Biochemist: The target is a Cro/CI family transcriptional regulator from Lactobacillaceae.

Its sequence: MSKNRLKEMRKKQSKTLKEISEKTGISDVNLSRYENNKIEPKKSTWEKLAKFYGVRPAYLIGWED

The starting minibinder: SITRAELLRMKRTFIRRMRIAYRLMQMVEPYERAAHKKAKAAAGEDEDEDDDGDDAGKPKLNFLWNIMKSNGRKVQAIEALL

Predicted starting complex, target first:
């Protein structure tokens, strides 16, 4: 699986996985798995995270700059 | 064989296609969401608000997402060659 920008974006905002979990409703266990490429998020999960970080999904996924 | 300039041109083309697919998804989403909700009501099912982007019954959004994903994977493949 290709590297995504989830960990980079979280660290830029100085947030914990739990803080993001509370804001997005996505479990912190799954957030850890997503940012470490253990499982692939669904379309809706990418859209929620992209909205949270204020970027396009493709940027967050690593398909574009 | 393929030059770096040609790889960069191909990458830009796939990025453009990916962005077009995403724009079309944004335009289609409210209409397909409404059609899906109407179909579920006609079938006597309650729409689960946690129906977490399950794309059953949303064929246009599924198709466009797959187009976006296909082009994104091509961008990543080109990046590996650069």

Every binding verdict here rests on predicted structures, so structures and outcomes alike are computed, not measured.

Should the binder swap p.Gln76Lys go into affinity maturation?

Structural biologist: Gln76, on helix 2, hydrogen-bonds to target Ser2 and rests against Trp63. The swap is optional; predicted binding seems unaffected. Lysine keeps both contacts and adds a hydrogen bond to the target's Gly62 backbone, without evident benefit. The starting design remains the parent, meaning the best so far.

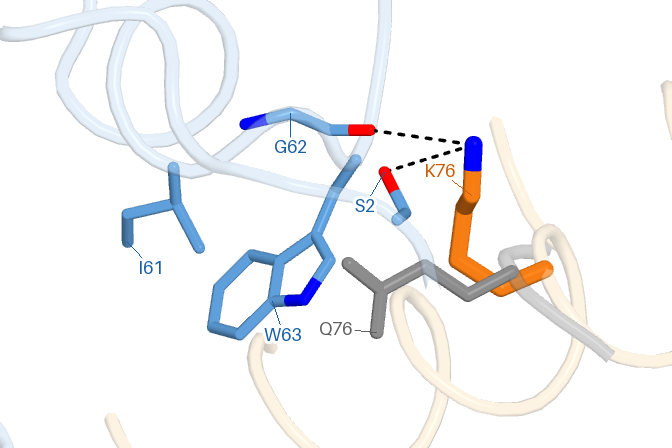
The p.Gln76Lys swap, with the old side chain gray, the new one orange, and target Ser2, Gly62 and Trp63 blue. Only one of the repeated predictions is pictured each time, with dashes for its possible hydrogen bonds; only those that persist from model to model count as bonds in the text.

Biochemist: Is the p.Arg19His variant predicted to bind more tightly than the parent?

Structural biologist: Arg19, on helix 1, forms a salt bridge with target Glu64, close to the like-charged Arg56. With histidine, predicted binding is weaker. No reliable pose emerges, but a shorter, mostly neutral side chain probably cannot keep that bridge.

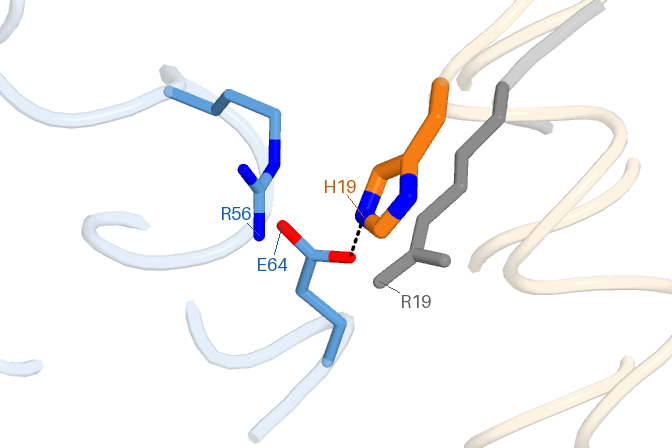
The p.Arg19His swap beside target Arg56 and Glu64.

Biochemist: How does p.Asp52Thr affect recognition of the target?

Structural biologist: Asp52, in the binder's loop, only grazes target Lys42 and Ser44. Predicted recognition looks essentially the same. Threonine makes no lasting contact, which suggests the aspartate contributes little. The parent stays.

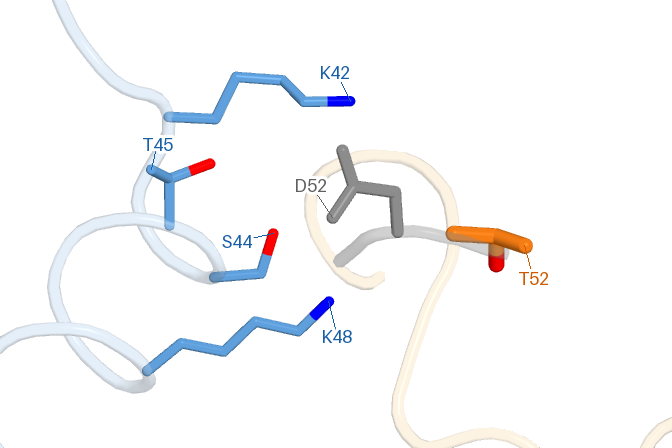
The p.Asp52Thr swap with target Lys42, Ser44, Thr45 and Lys48.

Biochemist: In which direction does p.Trp65Val push modelled binding?

Structural biologist: Trp65, on helix 2, lies against target Lys43, Trp46 and Ile61. The swap pushes predicted binding sharply downward. The variant cannot be placed with confidence; valine is presumably too small to cover the surface that the indole ring spans.

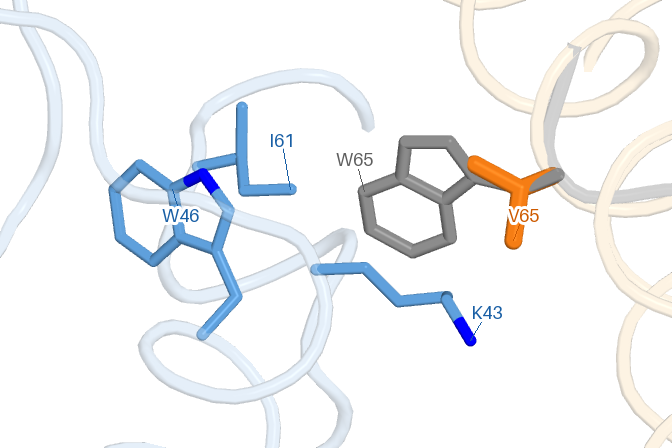
The p.Trp65Val variant laid onto the parent's pose, with target Lys43, Trp46 and Ile61.

Biochemist: Does p.Met68Ile favour predicted binding or disfavour it?

Structural biologist: Met68, on helix 2, leans on target Trp63. The swap strongly disfavours modelled binding and leaves the pose uncertain. Isoleucine is also hydrophobic, so shape may matter: its branched side chain may not fit where flexible methionine does.

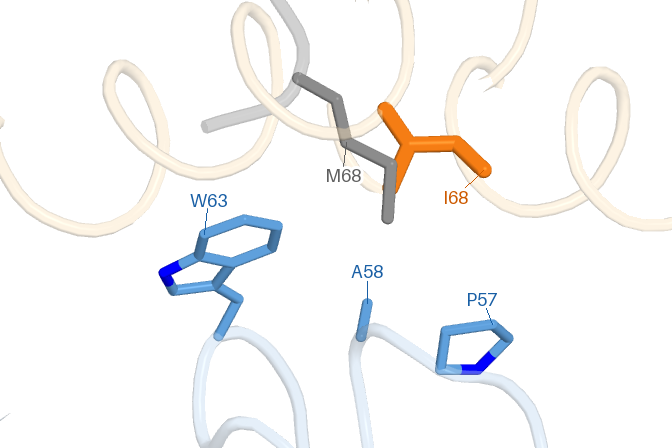
The p.Met68Ile swap near target Pro57, Ala58 and Trp63.

Biochemist: Is p.Asp55Leu harmful or helpful?

Structural biologist: Asp55, in the loop, has no consistent target partner. The swap is helpful, the prediction suggests, and gives the new parent. Leucine settles against target Lys43, probably suiting the hydrocarbon part of that side chain. Elsewhere, binder Lys11 gains a salt bridge to target Asp65, binder Tyr22 a hydrogen bond to target Glu47, and binder Trp65 contact with target Trp63.

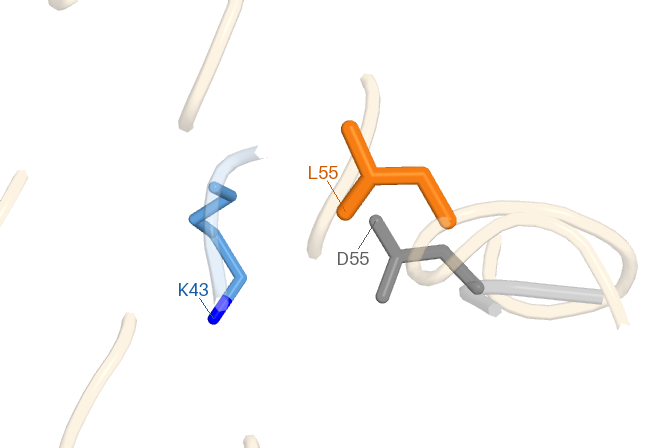
The p.Asp55Leu swap beside target Lys43.

Biochemist: Should p.Met68Glu be carried forward?

Structural biologist: In this parent, Met68 touches target Ala58 and Trp63. No; the swap is predicted to undermine binding severely. There is no trustworthy pose, but burying a carboxylate against those nonpolar groups is likely costly.

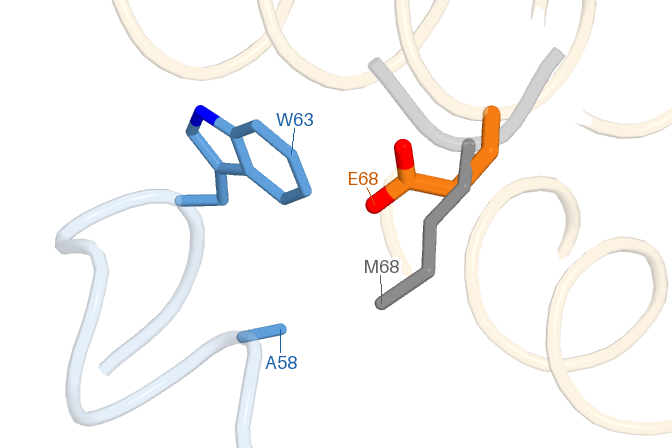
The p.Met68Glu variant laid onto the parent's pose, with target Ala58 and Trp63.

Biochemist: Is the p.Glu79Asn variant expected to bind more tightly?

Structural biologist: Glu79, on helix 2, sits near target Asp65, which is also negative. Yes, the variant is predicted to bind more tightly, and it becomes the parent. Asparagine only brushes Asp65, so relief of repulsion is the likely reason. Binder Trp65 also regains contact with target Ile61.

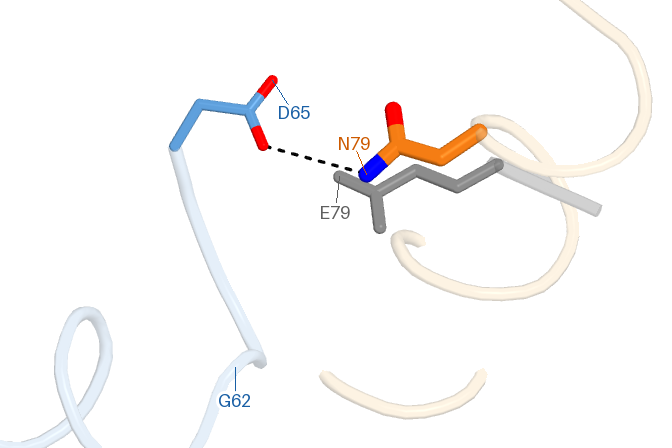
The p.Glu79Asn swap near target Gly62 and Asp65.

Biochemist: What does p.Met68Glu do to recognition in this new parent?

Structural biologist: Met68 rests on target Trp63 here. Predicted recognition suffers. Glutamate still meets Trp63, probably a poor partner for its charge. Binder Arg73 gains a salt bridge to target Glu40, and binder Glu29 no longer nears the like-charged target Glu47, but binder Ile15 and Tyr22 lose their respective contacts with target Glu64 and Glu47.

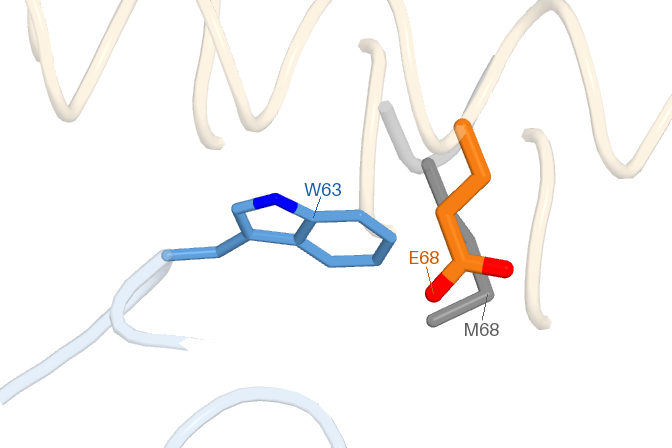
The p.Met68Glu swap beside target Trp63.

Biochemist: Which way does p.Arg19Lys move computed binding?

Structural biologist: Arg19 still pairs with target Glu64, near Arg56. Predicted binding moves steeply downward. Lysine hardly reaches either residue. Binder Tyr22 picks up target Arg56 but loses its hydrogen bond, while binder Ile15 and Asp54 part from target Glu64 and Lys42, respectively. Charge alone seems insufficient without arginine's reach and broad guanidinium group.

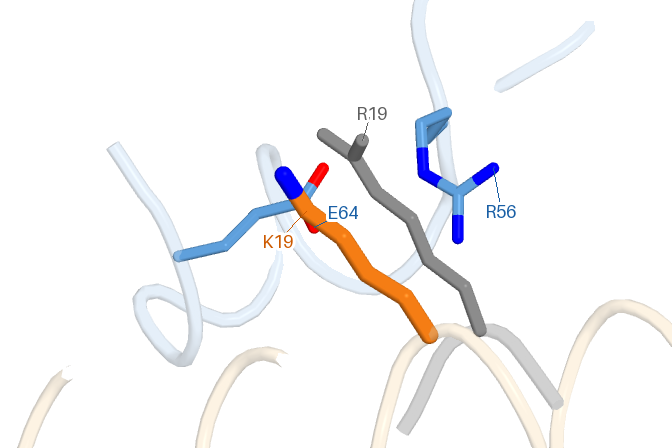
The p.Arg19Lys swap with target Arg56 and Glu64.

Biochemist: Is predicted binding favoured or disfavoured by p.Arg19Leu?

Structural biologist: This replaces the same partner of target Glu64, and computed binding is heavily disfavoured. Leucine only skims Arg56 and Glu64, and cannot form a salt bridge, which probably explains the drop. Binder Met18 and Gln76 gain packing on target Ala58 and Ser2, respectively, but the binder again loses its Tyr22 hydrogen bond and Asp54 contact.

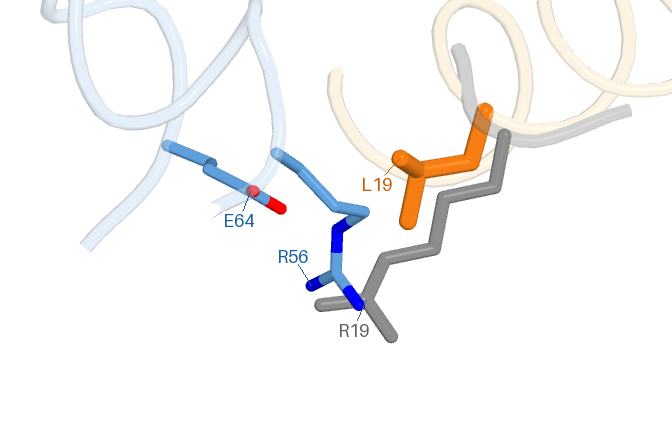
The p.Arg19Leu swap with target Arg56 and Glu64.

Biochemist: Does p.Met18Leu harm or help?

Structural biologist: Met18, on helix 1, lies against target Trp63. By prediction the swap helps, so it joins the parent. Leucine touches both Trp63 and Ala58, perhaps filling that nonpolar patch more snugly, although binder Asp54 loses contact with target Lys42.

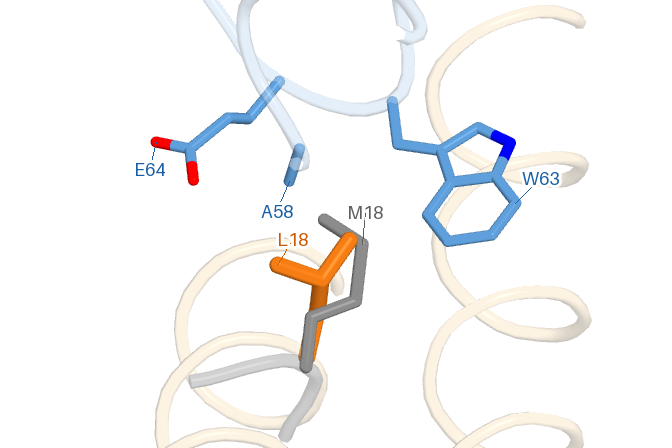
The p.Met18Leu swap near target Ala58, Trp63 and Glu64.

Biochemist: Should p.Asp51Gln go into affinity maturation?

Structural biologist: Asp51, in the loop, makes glancing contact with target Lys42 and Ser44. The swap is optional; modelled binding seems unaffected, and the parent stays. Glutamine finds no stable partner, suggesting a peripheral position. Binder Asp54 gains contact with target Lys42 and a hydrogen bond to the Lys43 backbone, to no clear advantage.

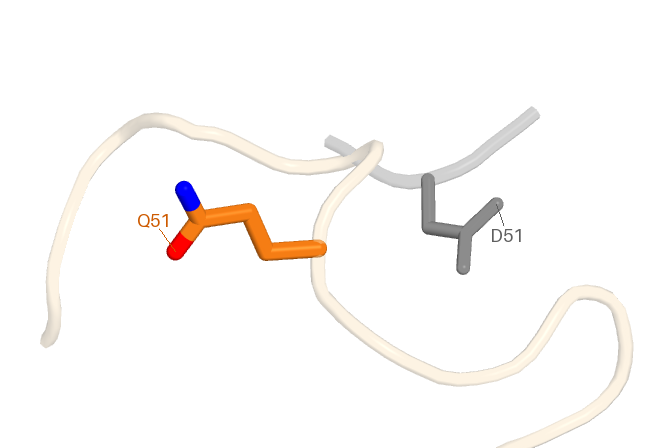
The p.Asp51Gln swap, with the parent laid onto the new pose and no target residue close enough to draw.

Biochemist: With Leu18 in the binder, is p.Met68Glu predicted to give tighter binding?

Structural biologist: Met68 still sits against target Trp63. No; predicted binding is much weaker. Glutamate keeps that contact and binder Gln76 gains it, but binder Val75 leaves Trp63, binder Trp65 leaves target Ile61, and binder Tyr22 loses its hydrogen bond. A charge here seems to unsettle the surrounding packing.

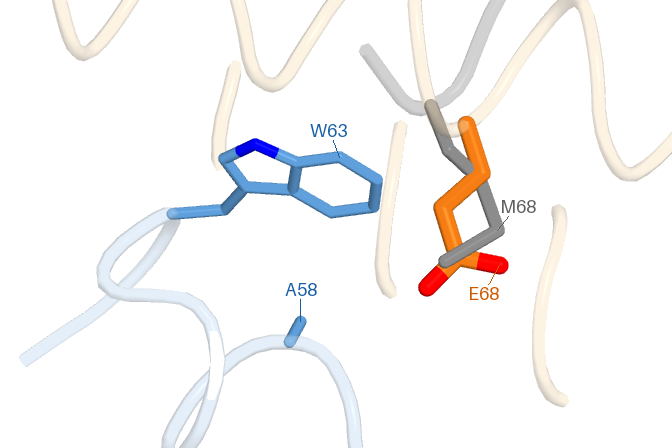
The p.Met68Glu swap near target Ala58 and Trp63.

Biochemist: What is the effect of p.Met68Trp on recognition?

Structural biologist: This round starts from the same methionine on target Trp63. Modelled recognition suffers. Tryptophan spreads across target Pro57, Ala58, Ile61 and Trp63, but binder Lys11, Ile15 and Leu18 lose their respective contacts with target Asp65, Glu64 and Trp63. Its bulk may nudge helix 1 away.

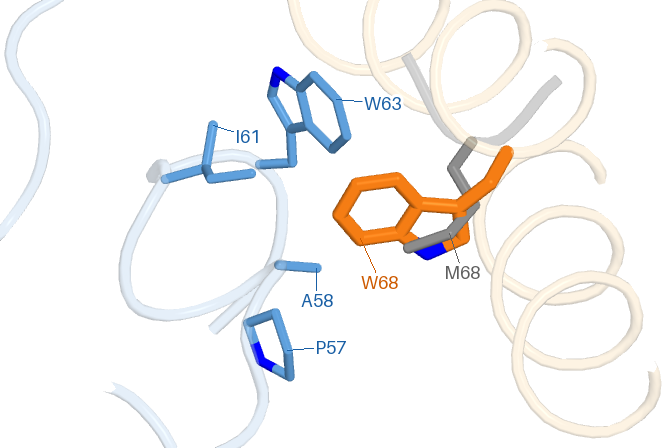
The p.Met68Trp swap among target Pro57, Ala58, Ile61 and Trp63.

Biochemist: In which direction does p.Ile15Arg push modelled binding?

Structural biologist: Ile15, on helix 1, presses against target Glu64. The predicted push is far downward. Arginine merely grazes target Asp65. Binder Gln76 gains contact with target Trp63, but binder Val75 loses it, and binder Tyr22 loses its hydrogen bond. Compact nonpolar packing probably serves better here than a long cation, despite the acidic neighbours.

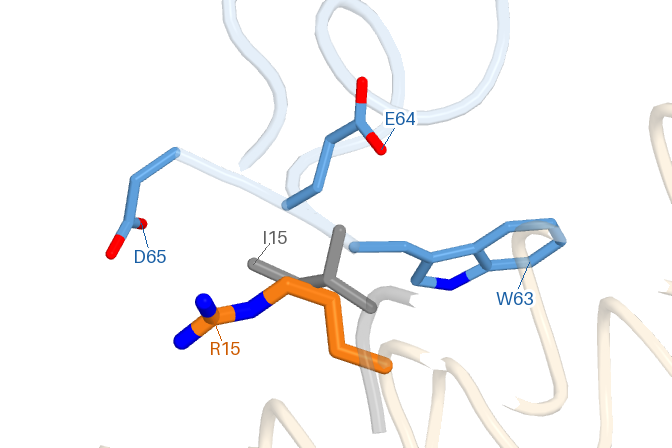
The p.Ile15Arg swap near target Trp63, Glu64 and Asp65.

Biochemist: Does p.Val75Arg favour computed binding or disfavour it?

Structural biologist: Val75, on helix 2, flanks target Trp63. The swap greatly disfavours predicted binding. No dependable pose results; a large, charged side chain may not fit beside that ring.

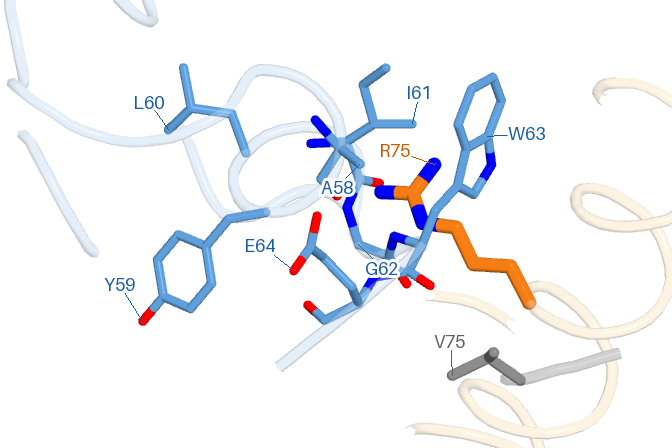
The p.Val75Arg variant laid onto the parent's pose, with target Ala58 through Glu64.

Biochemist: Is p.Met68Arg harmful or helpful?

Structural biologist: Met68's partner remains target Trp63. The swap is very harmful, according to the prediction. The binder's placement is unresolved, but arginine plausibly brings too much length and charge to a close-fitting nonpolar site.

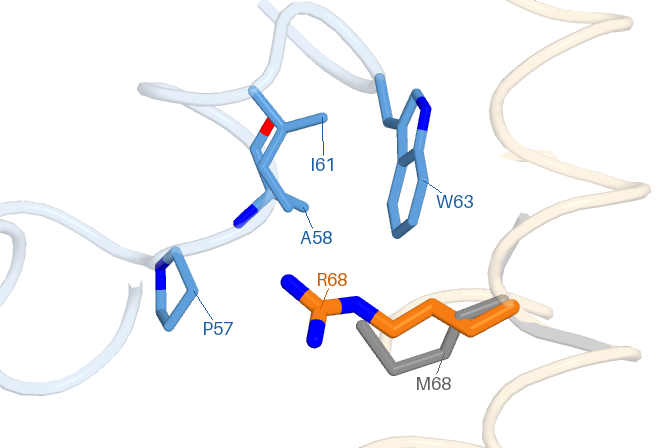
The p.Met68Arg variant laid onto the parent's pose, with target Pro57, Ala58, Ile61 and Trp63.

Biochemist: Which design is best overall?

Structural biologist: The one carrying p.Asp55Leu, p.Glu79Asn and p.Met18Leu. Its predicted binding is far better than the starting design's, and its interface is modelled with confidence.

Its sequence: SITRAELLRMKRTFIRRLRIAYRLMQMVEPYERAAHKKAKAAAGEDEDEDDDGDLAGKPKLNFLWNIMKSNGRKVQAINALL

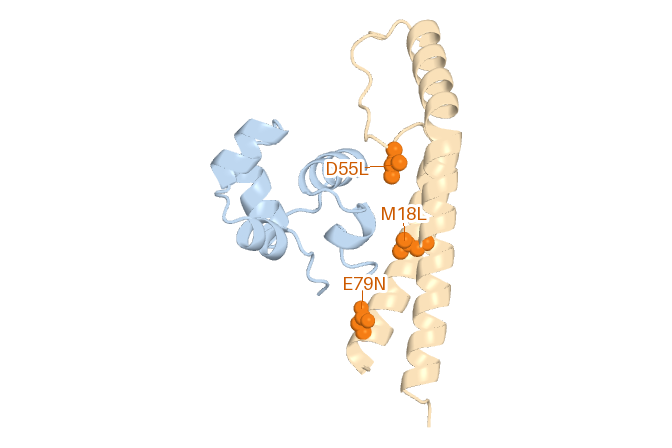
The final complex, with the target pale blue, the binder pale orange, and side chains that differ from the start as orange spheres.

Biochemist: What does this target want from a binder?

Structural biologist: The predictions favour close packing around target Trp63, supplied by binder Leu18, Trp65, Met68, Lys69 and Val75. They prefer leucine at 18, a large aromatic at 65, flexible methionine at 68 and a small hydrophobe at 75.

At the target's acidic end, they favour binder Arg19 bridging to Glu64, with Ile15 packed alongside, and a neutral residue at 79 near target Asp65, which pairs with binder Lys11. Target Lys43 suits a nonpolar loop residue at 55 and also meets binder Met25, Glu29 and Trp65. Binder Tyr22 contacts target Glu47 and Pro57, though no swap tests it directly.

The predictions argue against shrinking Trp65, replacing Arg19 even with lysine, putting arginine at 15 or 75, or adding charge, branching or bulk at 68. The swaps tried at binder positions 51, 52 and 76 make little predicted difference.